Nanobody designs against a parvulin-like PPIase

The target is a parvulin-like PPIase, or one domain of it: MTKQISASHILISTENLPPDEAQRKIKKLKQRISQGETFAQVAREASSCPSSARGGSLGTFAKGQMVPEFEEVAFALEPGEISEPVKTEFGYHLILRQT

The starting nanobody, numbered sequentially along the chain: QVQLVESGGGLVQAGDSLRLSCAASGRTSGIAAMAWFRQAPGKEREFVAAINLLFSKTYYADSVRGRFTISKDNAKNTVNLRMNSLKSEDTAIYYCAAEEDNILRLPYIPSNFDYWGQGTQVTVSS

Modelled complex:
Amino acid sequence: MTKQISASHILISTENLPPDEAQRKIKKLKQRISQGETFAQVAREASSCPSSARGGSLGTFAKGQMVPEFEEVAFALEPGEISEPVKTEFGYHLILRQT
Amino acid sequence: QVQLVESGGGLVQAGDSLRLSCAASGRTSGIAAMAWFRQAPGKEREFVAAINLLFSKTYYADSVRGRFTISKDNAKNTVNLRMNSLKSEDTAIYYCAAEEDNILRLPYIPSNFDYWGQGTQVTVSS
């Protein structure tokens, strides 16, 4: 049986931004959410990924479908939990597990 | 809502080169990655190469690394596969695939792809 979860993310890309700067930006975004902005609103404004148009939603996925660094963290979250910053080859992410 | 059209297949001899193209049309703004898969008679569809369209990151199956090059045409929604040093083992139907909205999906898993072309035959004679 394959466990599936749904999640959203925010990406600050390191394509054109030094890693330290991207990390600082993603931390500030998490702070904005903790202070009352919704994850989806912040994703629409700031995420570098096309999923930003849907509030960062990535839909439902099973283990083995996503890049390992992201997947390991996403499956470890409780529903409703937002991760600490996660580094992938694309940059820094916040992950919100929804189900 | 997205249509993919492959071209460039044909019959060639071992050692030859061939260039496949895949043109995407329709609602293409959400495409996050494009890939090539291939299927030889009696075998499962296997990954060949992929490109992340947002960051231009490329991925290759070990069997083609160093011989095949995937690239995108920045002016068009077109992805190319340049195939050098072709071997008889490369004979297959080559399919273009596209994945929508999620750059984090692994590019070598066929079920991660939302759209598929009809395929183009590549035959490599010895």

All structures and changes in binding described here come from computation, not from experiment.

The first mutant swaps the binder's Leu104 to Tyr and Asn112 to Asp, both in CDR3. In the starting design, which serves as the reference, Leu104 sits among the target's His9, Val67, Phe70, Phe90 and His93, and Asn112 hydrogen-bonds to target Gln65. With these swaps adopted, the binder is predicted to hold the target far more loosely. No reliable pose emerges. Tyrosine may be too large for the leucine's pocket, though the new charge at 112 could also matter.

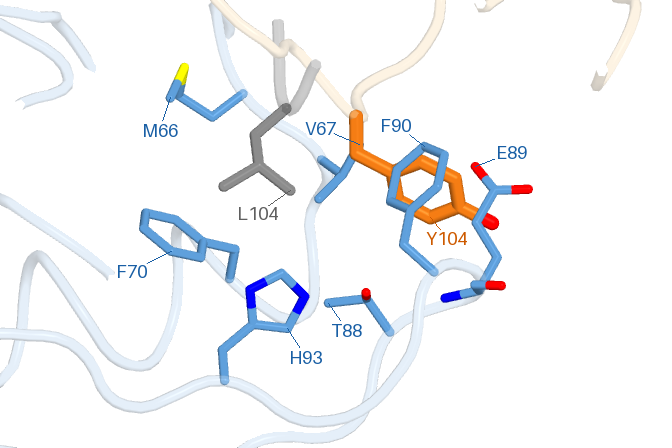
Leu104 to Tyr is overlaid on the earlier pose near target Val67, Phe70, Phe90 and His93, with the old side chain gray, the new one orange and the target blue. Only one of the repeated predictions is pictured each time, with dashes for its possible hydrogen bonds; the discussion ignores those that don't recur across predictions.

The next mutant changes Phe55 to Ile in CDR2 and Leu106 to Phe in CDR3. Phe55 lies against the target's Leu11, Ser13, Glu15 and Phe90, while Leu106 rests on target Gln65, Met66 and Val67 and makes a backbone hydrogen bond with Gln65. This one is dropped, with much worse predicted binding. Its placement is uncertain. Both positions stay hydrophobic, so shape probably matters at one or both.

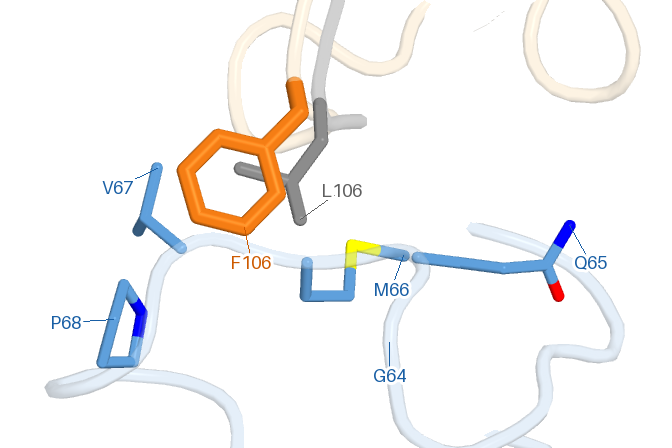
Leu106 to Phe is shown beside target Gln65, Met66 and Val67.

Leu106 to Thr comes with Ile109 to Phe, also in CDR3. Leu106 covers the target's Gln65 to Val67, whereas Ile109 only grazes target Gly64 and Gln65. The mutant is predicted to bind far worse and cannot be placed with confidence. Threonine is shorter and more polar than leucine and may leave that stretch poorly covered, although the added ring could contribute.

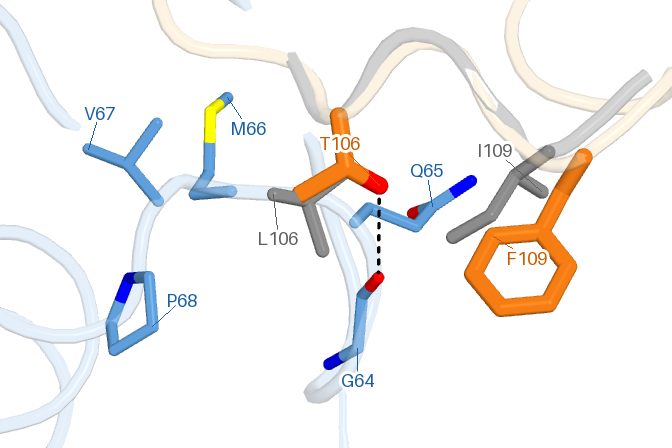
Leu106 to Thr and Ile109 to Phe appear with target Gly64 through Pro68.

Another mutant takes Leu54 to Arg in CDR2 and Asp101 to Phe in CDR3. Leu54 lightly brushes the target's Glu15, Ser48, Cys49 and Pro50, and Asp101 forms a salt bridge with the target's Arg54. The computed effect is favorable, and this mutant becomes the reference. The binder's new Arg54 forms a salt bridge with target Glu15 and hydrogen-bonds to the Ser48 backbone. Phe101 lies on target Pro50, Ser51 and Arg54, with a backbone hydrogen bond to Ser51, and the binder's Asn102 and Ile103 pick up packing on target Met66 and Pro50, respectively. Proline is a good partner for an aromatic ring, which may help offset the lost salt bridge, but either swap could account for the gain.

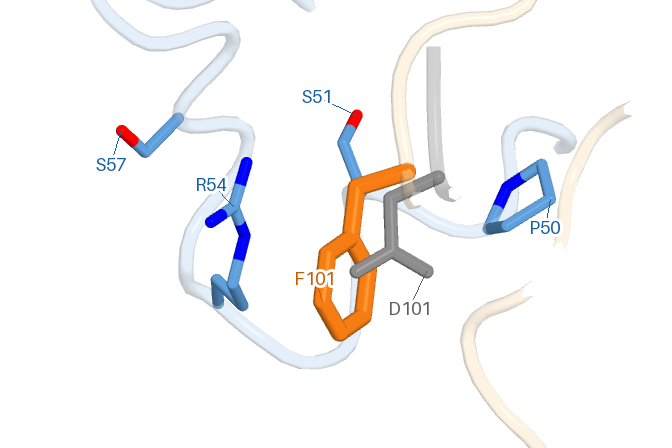
Asp101 to Phe is shown against target Pro50, Ser51 and Arg54.

The binder's Thr58 to Ser, in CDR2, is paired with Phe113 to Tyr, in CDR3. Neither original residue keeps steady contact with the target. Were the binder to take these on, essentially no change in binding would be expected, so the reference stays. The new residues make no lasting contact either, as might be expected of conservative swaps away from the interface.

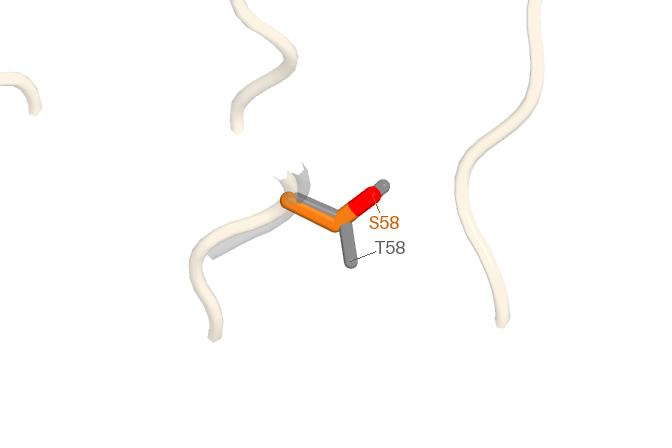
Thr58 to Ser is shown with no target residue near enough to draw.

Phe101 to Leu and Asn102 to Leu alter neighbors in CDR3. Phe101 covers the target's Pro50, Ser51 and Arg54, and Asn102 hydrogen-bonds to the backbone of target Leu58 while touching Leu58 and Met66. The pair renders the binder much less potent in the prediction. Leu101 retains only target Arg54, and Leu102 only Leu58, without the hydrogen bond. The binder's Arg105 now bonds to that backbone, and Leu104 loses target Met66. Leucine seems a poor substitute for the flat ring, the polar amide or both.

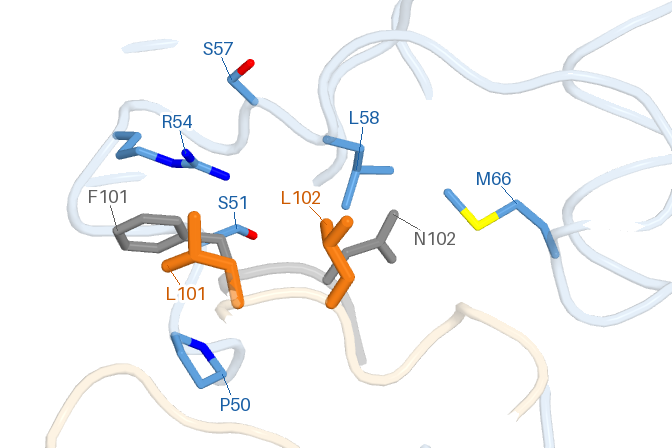
Phe101 to Leu and Asn102 to Leu are drawn with target Pro50, Ser51, Arg54, Leu58 and Met66.

Phe55 to Asn and Leu106 to Gly follow. Phe55 packs against the target's Leu11, Ser13, Glu15 and Phe90, and Leu106 against target Gln65 to Val67. Once these swaps are made, the modelled hold on the target is far looser. There is no dependable pose to inspect, but the likely cost is the removal of hydrophobic surface from both loops at once.

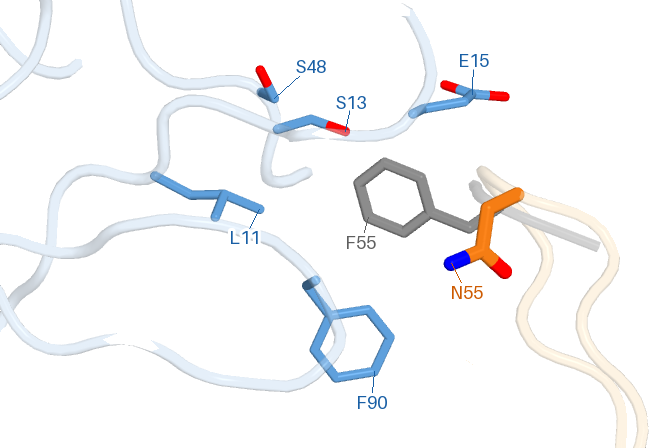
Phe55 to Asn is laid onto the earlier pose near target Leu11, Ser13, Glu15 and Phe90.

The binder's Arg54 to Phe is combined with Phe101 to Ser. Arg54 bonds to the target's Glu15 and Ser48 backbone, and Phe101 spans target Pro50, Ser51 and Arg54. This mutant is set aside, as its predicted binding is worse. Phe54 rests on target Ser48 and Pro50 without the polar bonds, and Ser101 makes only a backbone hydrogen bond to target Arg54. The packing that Asn102 and Ile103 had gained also disappears. A ring reaching Pro50 from CDR2 apparently does not make up for these losses.

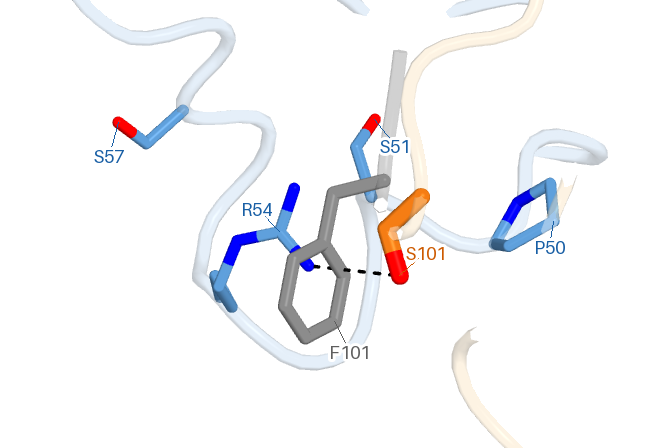
Phe101 to Ser is shown beside target Pro50, Ser51 and Arg54.

Next come Leu104 to Asp and Leu106 to Ala. Leu104 fills the pocket lined by the target's His9, Met66, Val67, Phe70, Phe90 and His93, and Leu106 lies along target Gln65 to Val67. The mutant is expected to bind far worse, and no convincing pose is found. Burying a carboxylate among largely nonpolar side chains is generally costly, and alanine offers little to pack with, so either swap could be responsible.

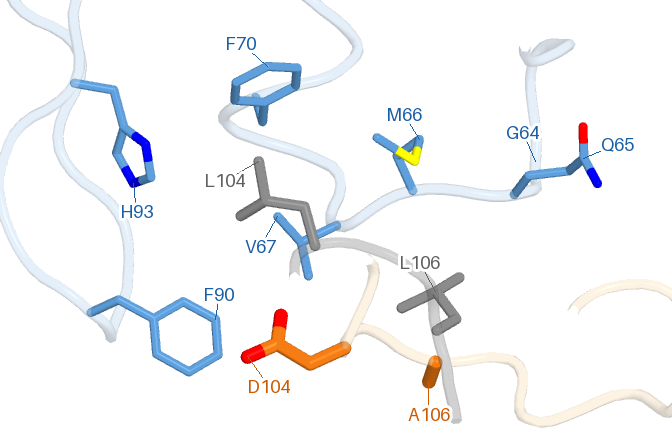
Leu104 to Asp and Leu106 to Ala are overlaid on the earlier pose with target Gln65, Met66, Val67, Phe70, Phe90 and His93.

Lys57 to Asn, in CDR2, accompanies Leu104 to Phe. Lys57 forms a salt bridge with the target's Glu89, and Leu104 occupies the pocket by target Phe70 and Phe90. The computed effect is strongly unfavorable, leaving the binder without a settled pose. Phenylalanine keeps the hydrophobic character, so together with the tyrosine result this suggests a pocket too tight for a ring. The loss of lysine's charge may add to the damage.

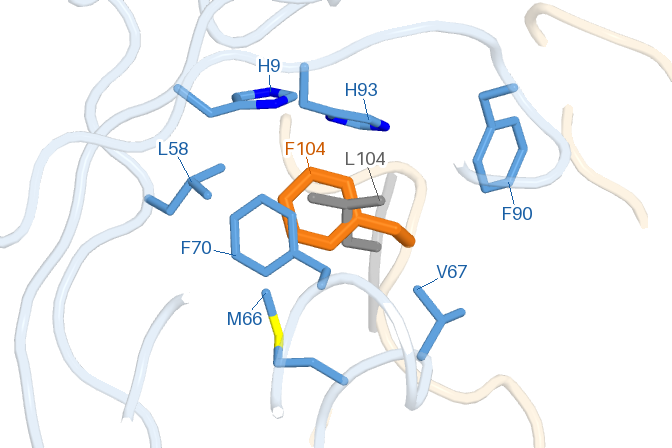
Leu104 to Phe is shown among target His9, Met66, Val67, Phe70, Phe90 and His93.

Tyr59 to His, in CDR2, goes with Arg105 to Lys, in CDR3. In the reference, Tyr59 just reaches the target's Glu89 and Phe90, while Arg105 touches target Met66 and hydrogen-bonds to the Thr60 backbone. Taking on both would leave predicted binding about the same, and neither is carried forward. His59 skims target Glu89, Lys105 skims Gln65 and Met66, and the binder's Lys57 loses its salt bridge. These polar contacts therefore seem to contribute little.

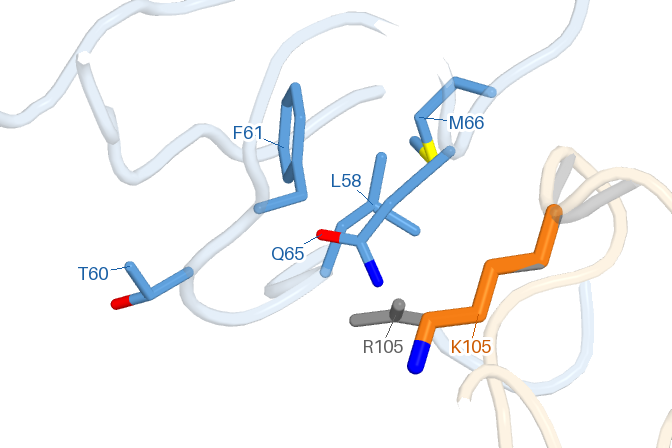
Arg105 to Lys is drawn near target Thr60, Gln65 and Met66.

Phe55 to Asn returns, this time with Leu106 to Val. Phe55 touches the target's Leu11, Ser13, Glu15 and Phe90, and Leu106 touches target Gln65 to Val67. The swaps make the binder far less potent in the model, with no trustworthy pose. Valine in place of glycine at 106 does not rescue the pairing. Either the ring at 55 is needed regardless, or valine is too short to stand in for leucine.

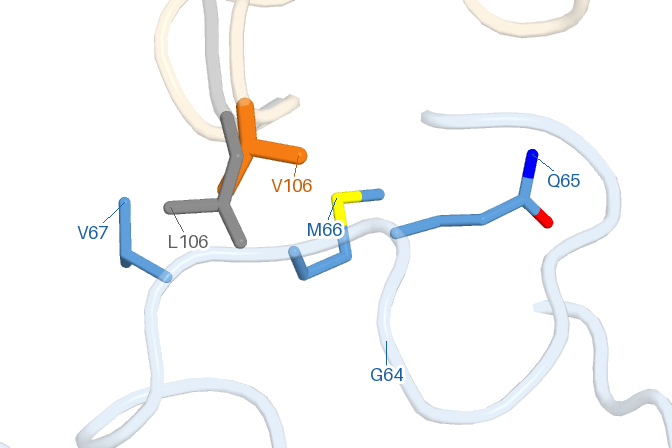
Leu106 to Val is shown next to target Gly64 through Val67.

Tyr59 to Val is tried with Asn102 to Arg. Tyr59 makes glancing contact with the target's Glu89 and Phe90, and Asn102 bonds to the backbone of target Leu58 and touches Met66. With both in place, the binder is predicted to bind more loosely. Val59 has no steady contact. Arg102 still touches target Leu58 but loses the hydrogen bond and sits close to the target's Arg54, where like charges probably repel. Arg105 again bonds to the target's Leu58 backbone, and Leu104 loses Met66.

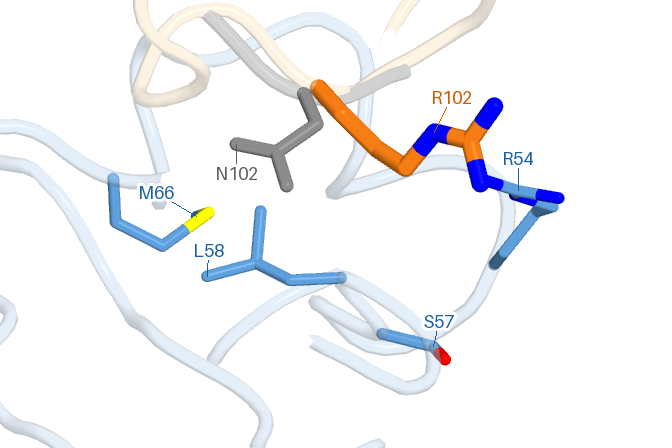
Asn102 to Arg appears with target Arg54, Leu58 and Met66.

Phe101 to Leu is now paired with Ile109 to Trp. Phe101 lies over the target's Pro50, Ser51 and Arg54, and Ile109 is at the fringe of target Gly64 and Gln65. This mutant is dropped, with much poorer computed binding. Leu101 keeps target Arg54 and the Ser51 backbone bond but misses Pro50. Trp109 hydrogen-bonds to the target's Gly64 backbone, while the binder's Asn112 loses its bonds to Gln65 and Asn102 loses Met66. Both Leu101 mutants give up Pro50, hinting that the ring matters, though the bulky tryptophan may also disturb the loop.

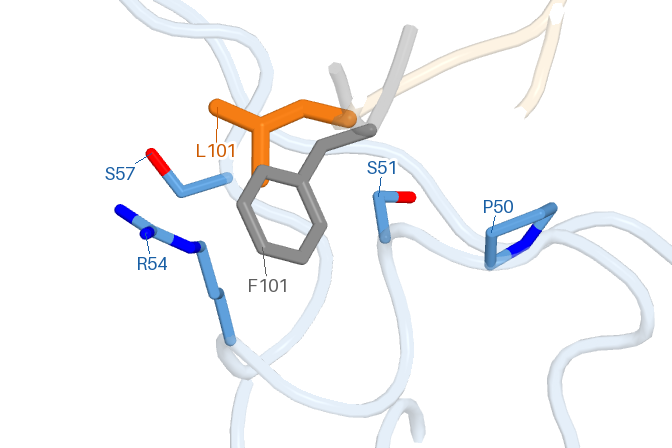
Phe101 to Leu is shown beside target Pro50, Ser51 and Arg54.

Asn52 to Pro and Ser56 to Thr both fall in CDR2. Asn52 only brushes the target's Phe90, and Ser56 has no steady contact. The mutant is predicted to bind far better and becomes the reference. Pro52 packs against target Phe90, and Thr56 hydrogen-bonds to target Glu15 through both backbone and side chain. The binder's Arg54 gives up its salt bridge with Glu15, and Ile103 loses target Pro50. Proline may stiffen the loop in a shape that presents threonine to the glutamate, but their shares cannot be separated.

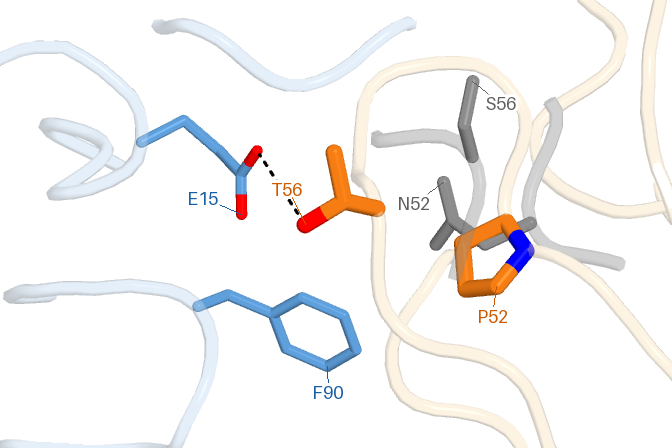
Ser56 to Thr and Asn52 to Pro are drawn with target Glu15 and Phe90.

Phe101 to Asp and Leu106 to Pro come next. Phe101 rests on the target's Pro50, Ser51 and Arg54, and Leu106 pairs its backbone with that of target Gln65. The predicted effect is very unfavorable, and the pose becomes uncertain. Proline has no backbone NH to donate and restricts the chain, so it may break that pairing. The starting design holds a pose with Asp101, which casts more suspicion on the proline without isolating it.

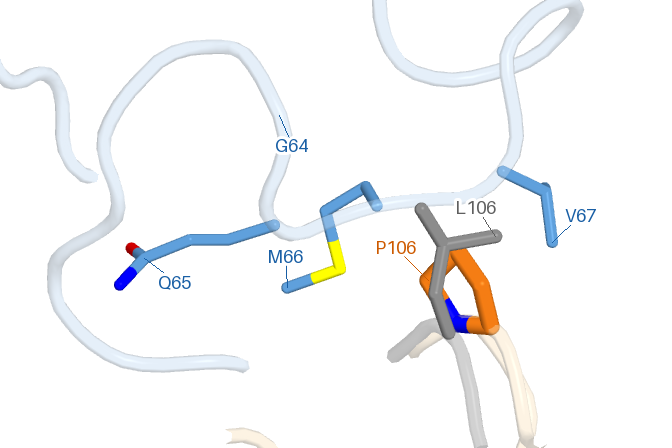
Leu106 to Pro is shown alongside target Gly64 through Val67.

Gly30 to Ile, in CDR1, joins Leu104 to Val. Gly30 grazes the target's Pro50, and Leu104 contacts target Met66, Val67, Phe70, Phe90 and His93. Were the binder to adopt these, a loss of binding would be expected. Ile30 still only grazes Pro50. Val104 keeps Met66, Val67, Phe70 and the backbone bond to Val67, but falls short of Phe90 and His93, and the binder's Phe101 slips off Pro50. Valine probably underfills the pocket, though the swap at 30 may play a part.

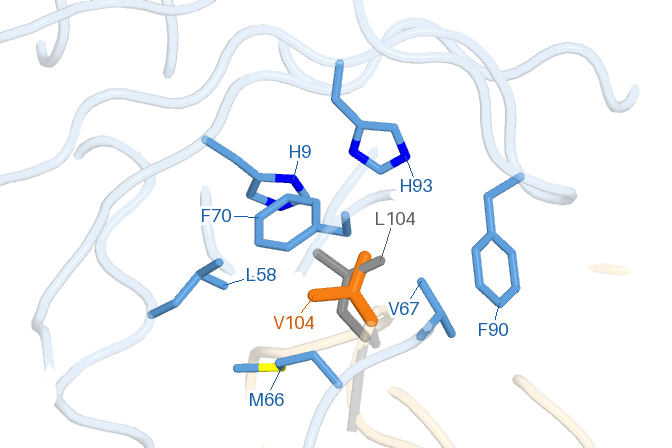
Leu104 to Val is drawn among target Met66, Val67, Phe70, Phe90 and His93.

Glu99 to Ile is combined with Phe113 to Tyr, both in CDR3. Neither starting residue has a lasting contact with the target. The swaps render the binder more potent in the prediction, and this mutant becomes the reference. Neither new residue has steady contact either. Elsewhere, Arg105 gains a hydrogen bond to the backbone of target Thr60, and Asn112 loses its bond to the target's Gln65 side chain. The contacts do not explain the gain. Tyr113 was part of a neutral mutant earlier, so an indirect effect of Ile99 on the loop is a tentative guess.

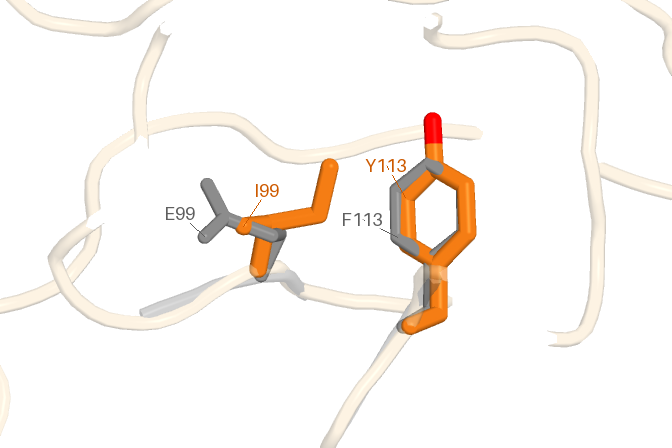
Glu99 to Ile and Phe113 to Tyr are shown with no target residue close enough to draw.

Thr56 to Val is made together with Asn102 to Asp. Thr56 hydrogen-bonds to and packs against the target's Glu15, and Asn102 bonds to the backbone of target Leu58. Once these swaps are in, the modelled binding is looser, and the reference stays. Val56 keeps only the backbone bond to Glu15, while Asp102 touches Leu58 and Met66 without a hydrogen bond. Each swap roughly preserves shape but removes a hydrogen-bond donor, which likely outweighs the extra packing gained by the binder's Phe55, Lys57 and Leu104.

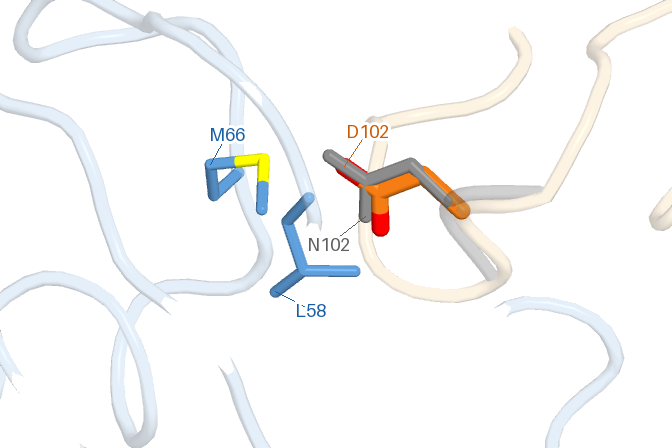
Asn102 to Asp is shown with target Leu58 and Met66.

The best design overall carries Asn52 to Pro, Leu54 to Arg, Ser56 to Thr, Glu99 to Ile, Asp101 to Phe and Phe113 to Tyr. It has a confidently modelled interface and is predicted to bind far better than the start.

Its sequence is: QVQLVESGGGLVQAGDSLRLSCAASGRTSGIAAMAWFRQAPGKEREFVAAIPLRFTKTYYADSVRGRFTISKDNAKNTVNLRMNSLKSEDTAIYYCAAIEFNILRLPYIPSNYDYWGQGTQVTVSS

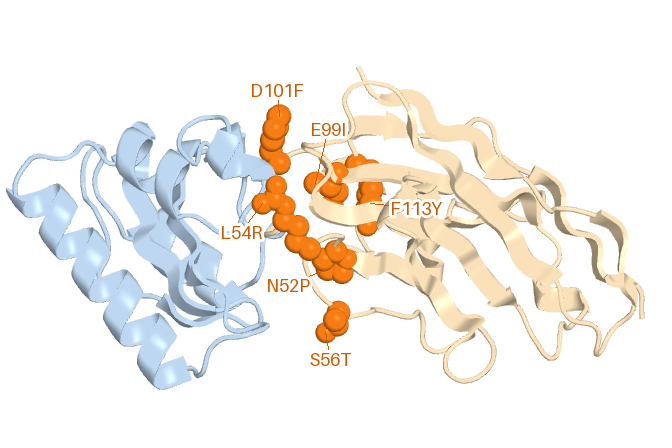
The whole final complex shows the target in pale blue, the binder in pale orange and the side chains that differ from the start as orange spheres.

For this target, the predictions favor a CDR3 anchored by Leu104 in the pocket of target Met66, Val67, Phe70, Phe90 and His93, with Leu106 along target Gln65 to Val67. Both pair their backbones with the target's, and the neighboring Ile103 packs on target Cys49 and Phe90. They also favor an aromatic ring at 101 over target Pro50, and a small neutral donor such as asparagine at 102 for the target's Leu58 backbone. In CDR2, the preferred combination is proline at 52 and phenylalanine at 55 against target Phe90, arginine at 54 by the target's Ser48 backbone, and threonine at 56 bonded to target Glu15.

The predictions disfavor rings, charge or a shorter side chain at 104, every replacement tried at 106, loss of the ring at 55 or 101, and leucine or either charge at 102. Positions 58, 59, 105 and 113 appear to tolerate conservative swaps. Because every mutant changes two residues, each preference at a single position remains an inference.